Client: Which surface of the target does this binder cover?

Consultant: The target is a polymerase nucleotidyl transferase domain-containing protein from Gordonia rhizosphera, and the nanobody covers a patch of strands and flanking helices. The structures are computed, and every binding outcome is inferred from them without measurement.

Client: The target sequence is: MTRTNFCPATTIDGVDEAQMTVTADTTRLRGALATHADEVAEALSAAGVVHAHLFGSVARGDASADSDIDIYVVFSDTTPGRILMTTGGLTERLRRITNVRVDVVDETLGDPRVLETARKDLIPLESILT

The starting nanobody is: EVQLVESGGGTVQPGGSLRLSCEVSGTFISLYDTGWDRQAPGKQRELVATIKSDGSIEYADSVKGRFAISRDKDKNTVYLEMNNLKPEDTAVYYCDVKENYSLVPKTERSWGQGTQVTVSS

Backbone model:
């Protein structure tokens, strides 16, 4: 059977094929964010986050039962000591809000190997929260 | 801290082709909208092409079907392939990043130094 022109996202017009092909654990983890969207957005804003993206397996859609939610953040205040403390506090707050494992990686102090991987998978966090 | 370095400009005859490159540092191009503007002598700067953070693309009407924007997330580089060039395409081409933050109502823009494209016989 002919699949159509190109990638799964364009196989059938007007359908988000990426969402329909994601693992059940991806749906569960994205749902943990979406169910608590207002609290998640408030936690990010209170921490001084100006820009946020998902990355990793939840962003790709191939999460498993033991996957974390990986969040890439940009802070307005790039002072290293403040970033270190704020990232830790934000991580703990997001874990309490969502009741799942969350890791937060910041643009400035993040592990270069993690950042290198993240830039390939980034999707806007607001696309999940709305 | 965001830096953009354009290259690939030059002089070509009408109907020719050029490929512009823009290496971005200080941020990731997949986070933001990136693209190309141009400014001809005595004219206002105008949008040529934009690739949004989600990968969707917009072109100015004057370049549709002739220009193609693309990006390489691994090299953090944005490209503009320009085909069937016309004298009207003569301009300085600027790569830009629009840091359109999602959690605050603020956008910051950065541009490179520009690269000259000249279409003449």
């Amino acid at each position: 059977m002919t699949r159509t022109n190109f990638c799964p996202a364009t196989t059938i017009d007007g359908v988000d094929e990426a969402q329909m092909t994601v693992t059940a654990d991806t749906t569960r983890l994205r749902g943990a964010l979406a169910t608590h969207a207002d609290e998640v957005a408030e936690a990010l804003s209170a921490a001084g986050v100006v820009h946020a993206h998902l990355f990793g397996s939840v962003a790709r859609g191939d999460a498993s039962a033991d996957s974390d939610i990986d969040i890439y953040v940009v802070f307005s205040d790039t002072t290293p000591g403040r970033i270190l403390m704020t990232t830790g506090g934000l991580t703990e707050r997001l874990r309490r809000i969502t009741n799942v494992r969350v890791d937060v990686v910041d643009e400035t102090l993040g592990d270069p190997r993690v950042l290198e991987t993240a830039r390939k998978d980034l999707i806007p966090l607001e696309s999940i929260l709305t | 801290e965001v830096q953009l370095v354009e290259s690939g400009g030059g002089t070509v005859q009408p109907g020719g082709s050029l490929r512009l490159s823009c290496e971005v540092s200080g941020t990731f191009i997949s986070l933001y909208d990136t693209g190309w503007d141009r400014q001809a002598p005595g004219k206002q700067r105008e949008l040529v092409a934009t690739i949004k953070s989600d990968g969707s693309i917009e072109y100015a009407d004057s370049v549709k079907g002739r220009f193609a924007i693309s990006r390489d997330k691994d090299k953090n580089t944005v490209y503009l392939e320009m085909n069937n060039l016309k004298p009207e395409d003569t301009a300085v081409y600027y790569c830009d990043v629009k840091e359109n933050y999602s959690l605050v109502p603020k956008t910051e823009r950065s541009w490179g130094q520009g690269t000259q494209v000249t279409v003449s016989s």

Where do they meet?

Consultant: Numbering each chain sequentially, the binder's CDR1 loop rests Phe28 against the target's Tyr72, Leu115, Arg119 and Leu122. Its CDR3 loop pairs backbones with the target's Val50. Each variant builds on the running best and is compared with it.

Client: Do leucine 31 to isoleucine, asparagine 100 to glutamine and serine 102 to valine make a better or a worse binder?

Consultant: A worse one, by prediction. Leu31 originally touches the target's His51, His53, Tyr72 and Leu122, Asn100 grazes His51, and Ser102 hydrogen-bonds to Val50, His51 and Glu126. The variant finds no reliable placement, so the cause is unclear.

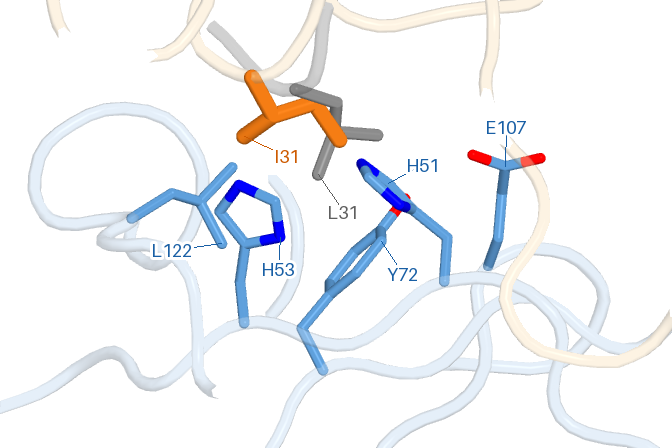
Leucine 31 to isoleucine on the earlier pose near target His51, His53 and Tyr72, with the old side chain gray, the new orange and target residues blue. The close-ups each come from a single predicted structure, whose polar contacts are dashed; the description keeps to bonds found in a majority of the models.

Client: How does binding shift with serine 102 to threonine and leucine 103 to alanine?

Consultant: Downward, in the prediction, again without a dependable pose. Alanine probably cannot replace leucine's hydrophobic contact with the target's Leu44, Val49 and Val50, though threonine may also contribute.

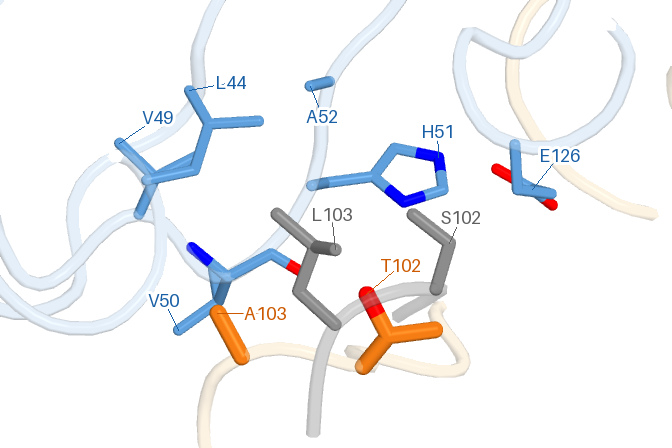
Serine 102 to threonine and leucine 103 to alanine on the earlier pose near target Leu44, Val50 and Glu126.

Client: Do asparagine 100 to aspartate and leucine 103 to phenylalanine do anything to binding?

Consultant: Yes, they are predicted to weaken it. One adds charge near the target's His51 and the other bulk near Leu44, but the pose is too uncertain to blame either.

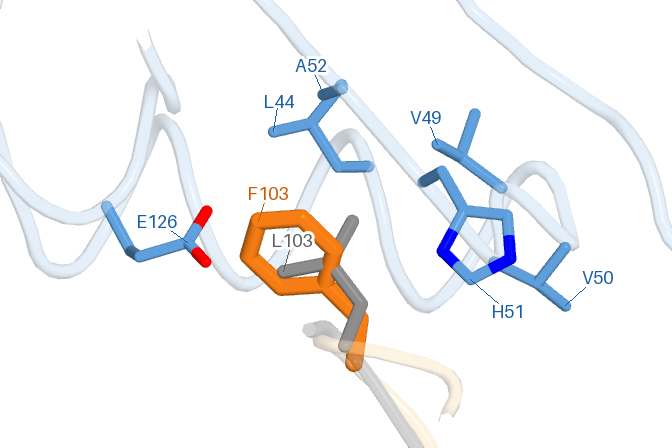
Leucine 103 to phenylalanine near target Leu44, Val49 and Val50.

Client: Is the binder better or worse with serine 30 to glutamate, glutamate 99 to arginine and leucine 103 to tyrosine?

Consultant: Far better, by prediction. Glu30 replaces a hydrogen bond to the backbone of the target's Arg119 with a salt bridge to its side chain. Position 99, previously without steady contact, forms another with the target's Glu107. Tyr103 loses leucine's backbone pairing with target Val50 but spreads across Leu44, Ser45, Val49, His51 and Ala52.

The pose shifts too, adding hydrogen bonds from binder Thr27 to target Glu107 and from binder Asn76 to target Arg119. Complementary charges and a broader side chain plausibly work together. This becomes the running best.

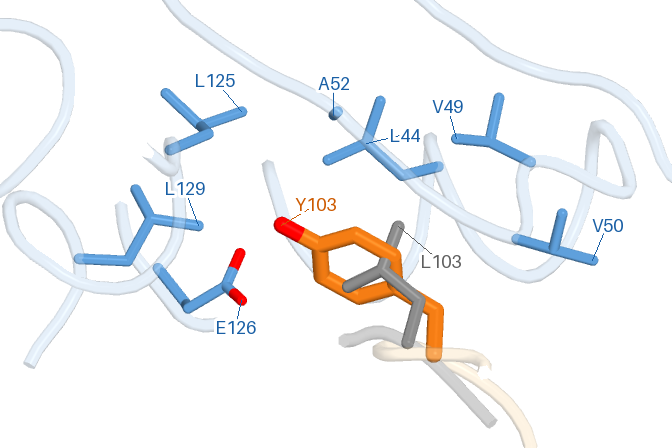
Leucine 103 to tyrosine near target Leu44, Val49, Ala52 and Glu126.

Client: Which way does binding move with glycine 26 to serine and tyrosine 101 to valine?

Consultant: The prediction moves downward. Serine, like glycine, only brushes the target's Glu107, and valine still meets its Val50. The contacts explain little, though valine offers less surface than tyrosine.

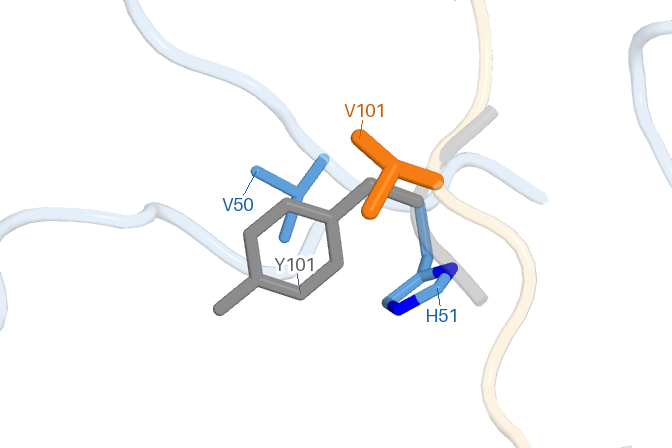
Tyrosine 101 to valine near target Val50 and His51.

Client: Do glycine 26 to proline and serine 102 to valine affect binding?

Consultant: Yes, they strengthen predicted binding, and both carry forward. Proline makes fuller contact with the target's Glu107 and may stiffen CDR1. Valine gives up serine's hydrogen bonds to target His51 and Glu126, but leans against Glu126 and keeps the backbone pairing with Val50. Serine's hydroxyl thus seems dispensable in this pose.

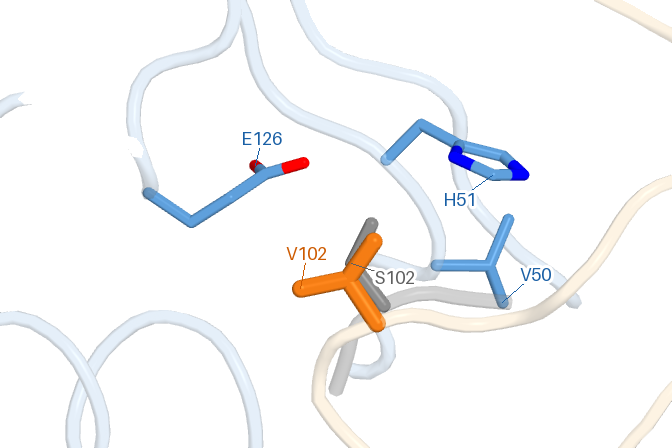
Serine 102 to valine near target Val50, His51 and Glu126.

Client: Do asparagine 100 to glutamine and valine 104 to leucine give a better or a worse binder?

Consultant: A better one, as modelled, and the new running best. Position 100 keeps its backbone hydrogen bond to the target's His51. Where valine only skims target Ser45, the longer leucine reaches Val50, so added hydrophobic contact is a plausible reason.

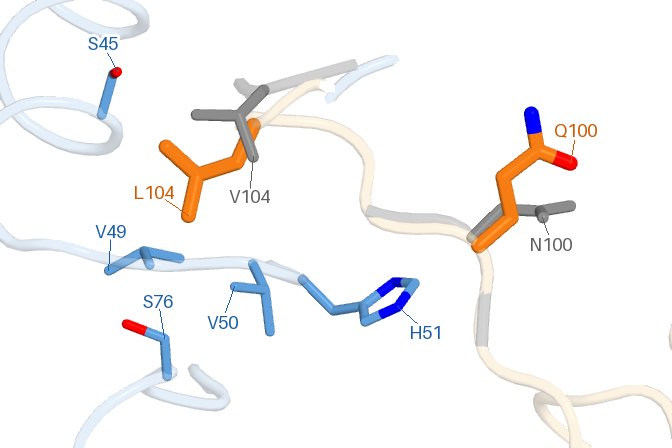
Asparagine 100 to glutamine and valine 104 to leucine near target Ser45, Val50 and His51.

Client: How does binding respond to tyrosine 101 to arginine and tyrosine 103 to phenylalanine?

Consultant: It is expected to fall. Arg101 still touches the target's Val50. Phe103 keeps target Leu44 but trades Val49, His51, Ala52 and a backbone bond to Ser45 for Ala41, Glu126 and Leu129. Tyrosine's hydroxyl may help seat the ring, though arginine could share the blame.

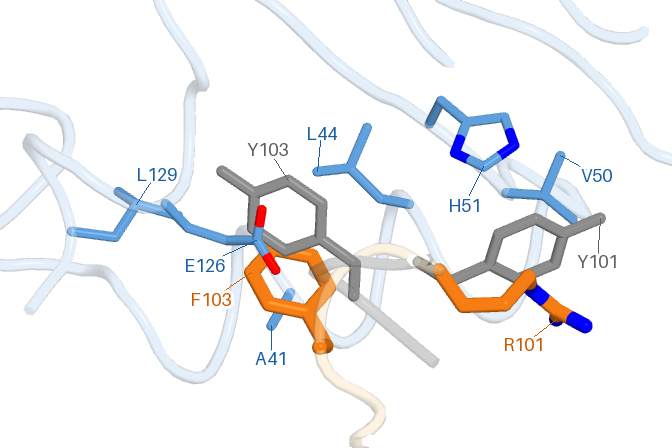
Tyrosine 101 to arginine and tyrosine 103 to phenylalanine near target Leu44, Val50 and Leu129, with the old binder on the new pose.

Client: Do threonine 27 to arginine and leucine 31 to histidine change anything?

Consultant: Yes, predicted binding weakens sharply. Arg27 gains a salt bridge with the target's Glu107, where threonine has a hydrogen bond. However, His31 keeps only target His53, losing Leu122, and binder Phe28 loses target Leu115. The new charge pair apparently cannot offset the lost hydrophobic contact.

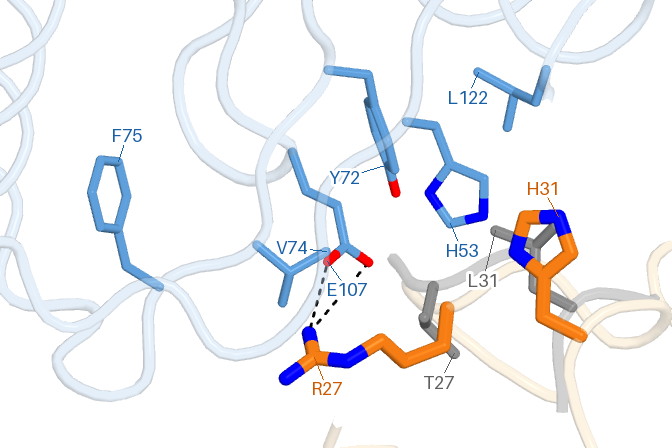
Threonine 27 to arginine and leucine 31 to histidine near target His53, Glu107 and Leu122.

Client: Is tyrosine 32 to phenylalanine better or worse?

Consultant: Worse, the prediction says. The ring keeps the target's His51 and adds Val50, while binder Tyr103 loses His51 and framework Lys73 loses target Arg119. The hydroxyl has no evident bonding partner on the target, so its effect may be indirect.

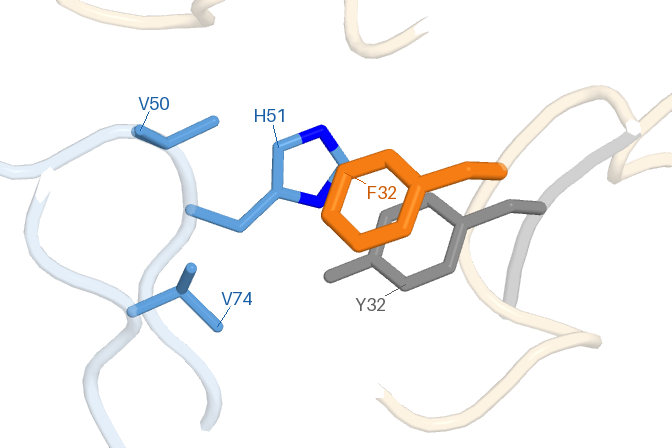
Tyrosine 32 to phenylalanine near target Val50 and His51.

Client: Does binding shift with lysine 106 to glycine?

Consultant: It shifts upward in the prediction, so glycine joins the running best. Neither residue steadily touches the target, but binder Tyr103 gains target Ala41 and binder Leu104 gains target Ser45. Glycine's flexibility may let CDR3 settle closer.

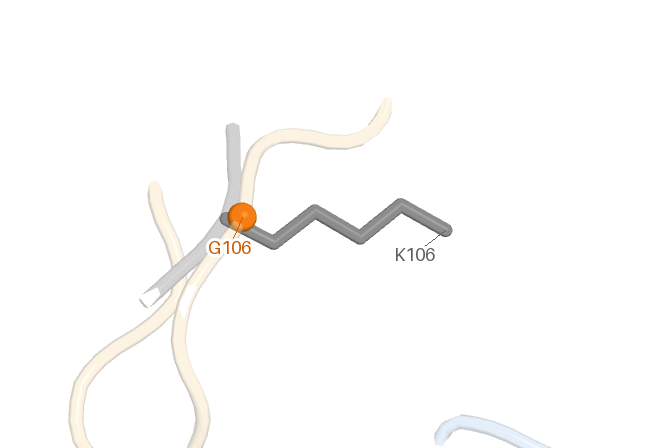
Lysine 106 to glycine, with no target residue close enough to draw.

Client: Does arginine 99 to leucine do anything?

Consultant: Yes, it weakens computed binding. Leucine touches the target's His51 but forfeits the salt bridge with Glu107, and binder Gln100 and Leu104 lose their holds on target His51 and Val50. This lone substitution suggests that the positive charge matters.

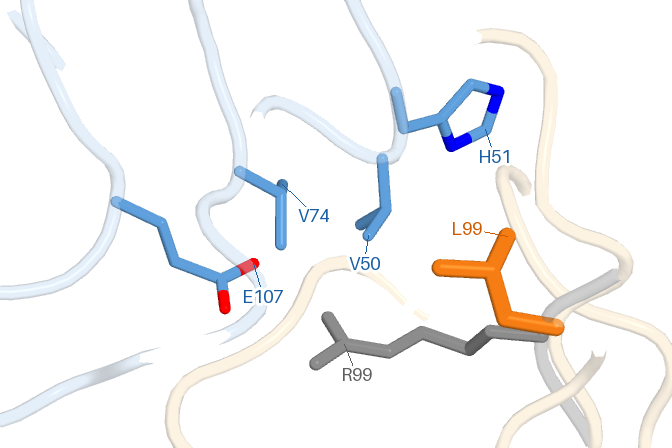
Arginine 99 to leucine near target His51 and Glu107.

Client: Would phenylalanine 28 to isoleucine and tyrosine 103 to leucine be better or worse?

Consultant: Far worse, by prediction. Ile28 keeps the target's Tyr72 and Arg119 but loses Leu115 and Leu122. Leu103 regains backbone pairing with target Val50, yet loses Ala41, His51, Ala52 and the hydrogen bonds tyrosine now makes to Ser45 and Glu126. Both sites probably need the larger rings.

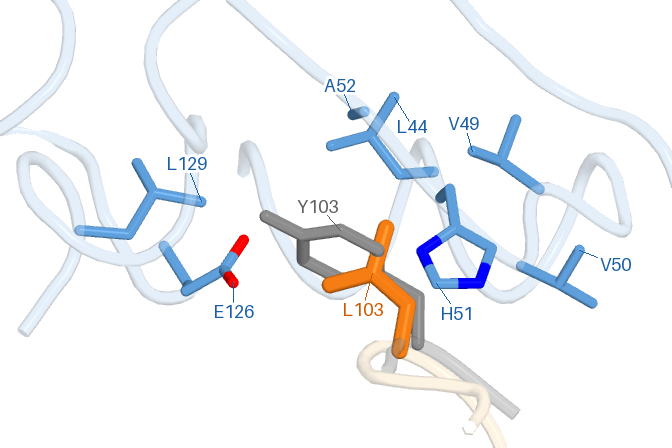
Tyrosine 103 to leucine near target Leu44, Val50, Ala52 and Glu126.

Client: Where does binding go with proline 26 to threonine, threonine 27 to glycine and tyrosine 32 to serine?

Consultant: Down, as modelled. Thr26 still meets the target's Glu107, but Gly27 loses the hydrogen bond to it, and binder Arg99 loses its salt bridge. Ser32 falls away from target His51. Any of these losses could contribute.

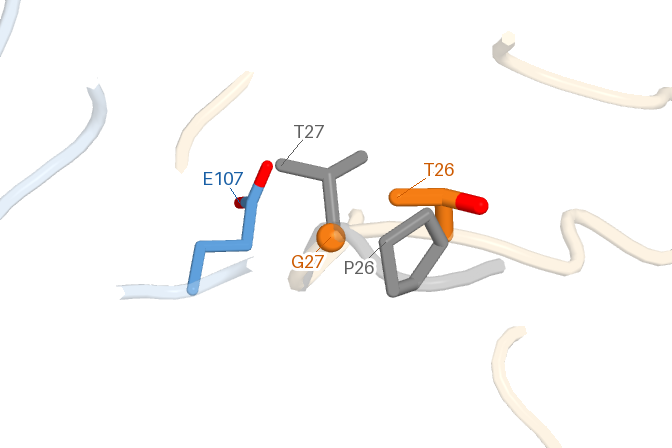
Proline 26 to threonine and threonine 27 to glycine near target Glu107.

Client: Do tyrosine 32 to phenylalanine and tyrosine 103 to serine matter?

Consultant: Yes, they greatly weaken predicted binding. Phe32 retains the target's His51, but Ser103 merely grazes Ser45, abandoning tyrosine's hydrophobic site. The position 32 substitution costs less alone, which points to the missing ring at 103.

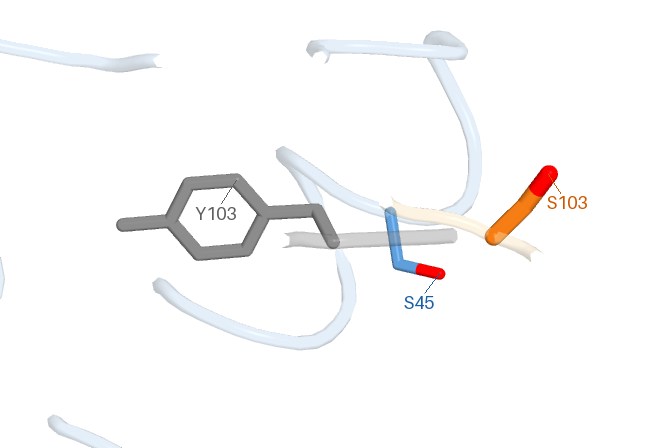
Tyrosine 103 to serine near target Ser45, with the old binder on the new pose.

Client: Do phenylalanine 28 to valine and arginine 99 to isoleucine leave a better or a worse binder?

Consultant: A much worse one, by prediction. Val28 keeps the target's Arg119 and Leu122 but loses Tyr72 and Leu115, while Ile99 gives up the Glu107 salt bridge and hardly reaches His51. Both loops appear to lose an anchor.

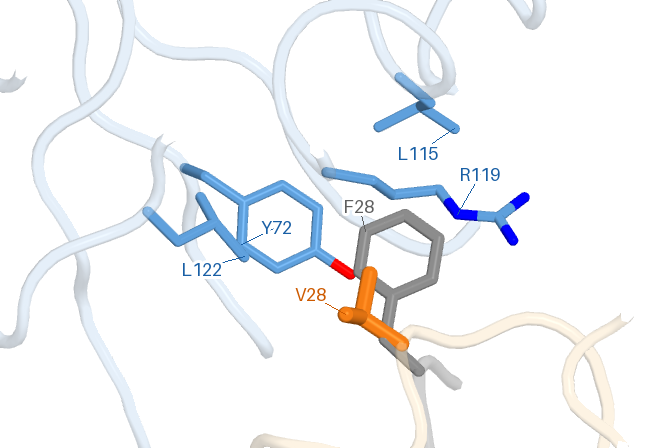
Phenylalanine 28 to valine near target Tyr72, Leu115, Arg119 and Leu122.

Client: How does binding move with proline 26 to glycine, leucine 31 to isoleucine and tyrosine 103 to leucine?

Consultant: Steeply downward, in the prediction. Gly26 scarcely meets the target's Glu107, while Ile31 preserves contact with His53 and Leu122. Leu103 touches only target Ala41 and Glu126, without tyrosine's hydrogen bonds, and that looks like the main loss.

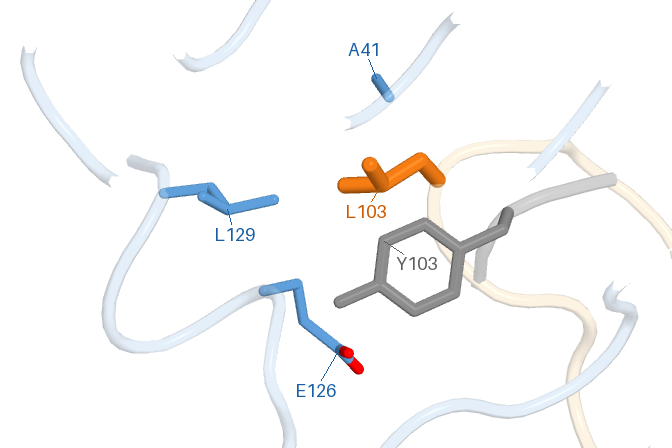
Tyrosine 103 to leucine near target Ala41, Glu126 and Leu129, with the old binder on the new pose.

Client: Do leucine 31 to tyrosine and valine 102 to isoleucine have any effect?

Consultant: Yes, expected binding drops substantially. Tyr31 keeps the target's Leu122 but loses His53, while Ile102 keeps valine's contacts and adds target His51. Extra bulk may fit poorly, though the contacts hardly explain so large a drop.

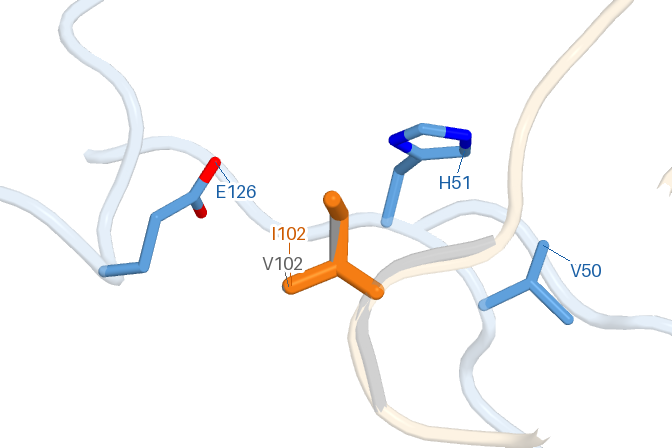
Valine 102 to isoleucine near target Val50, His51 and Glu126.

Client: Which design is best overall?

Consultant: The running best completed by lysine 106 to glycine. It also carries Pro26, Glu30, Arg99, Gln100, Val102, Tyr103 and Leu104, and is predicted to bind far better than the start, with a confidently modelled interface.

Its sequence is: EVQLVESGGGTVQPGGSLRLSCEVSPTFIELYDTGWDRQAPGKQRELVATIKSDGSIEYADSVKGRFAISRDKDKNTVYLEMNNLKPEDTAVYYCDVKRQYVYLPGTERSWGQGTQVTVSS

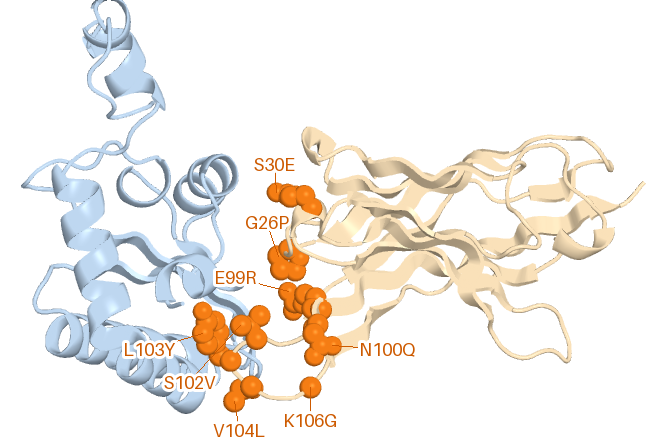
The final complex, with the target pale blue, the binder pale orange and side chains that differ from the start as orange spheres.

Client: What does this target want from a binder?

Consultant: The predictions favor two aromatic anchors: binder Phe28 against target Tyr72, Leu115, Arg119 and Leu122, and binder Tyr103 among target Ala41, Leu44, Val49 and Ala52, hydrogen-bonding to Ser45 and Glu126. They favor complementary charges, with binder Glu30 facing target Arg119 and binder Arg99 facing target Glu107. Around these, they prefer Pro26 and Thr27 beside target Glu107, medium-sized hydrophobic Leu31, Val102 and Leu104, backbone pairing with target Val50, and a flexible Gly106.

They disfavor shrinking either anchor, making position 99 hydrophobic, putting histidine or tyrosine at 31, and removing Tyr32's hydroxyl. Only positions 32, 99 and 106 are varied alone, so the other preferences are less certain.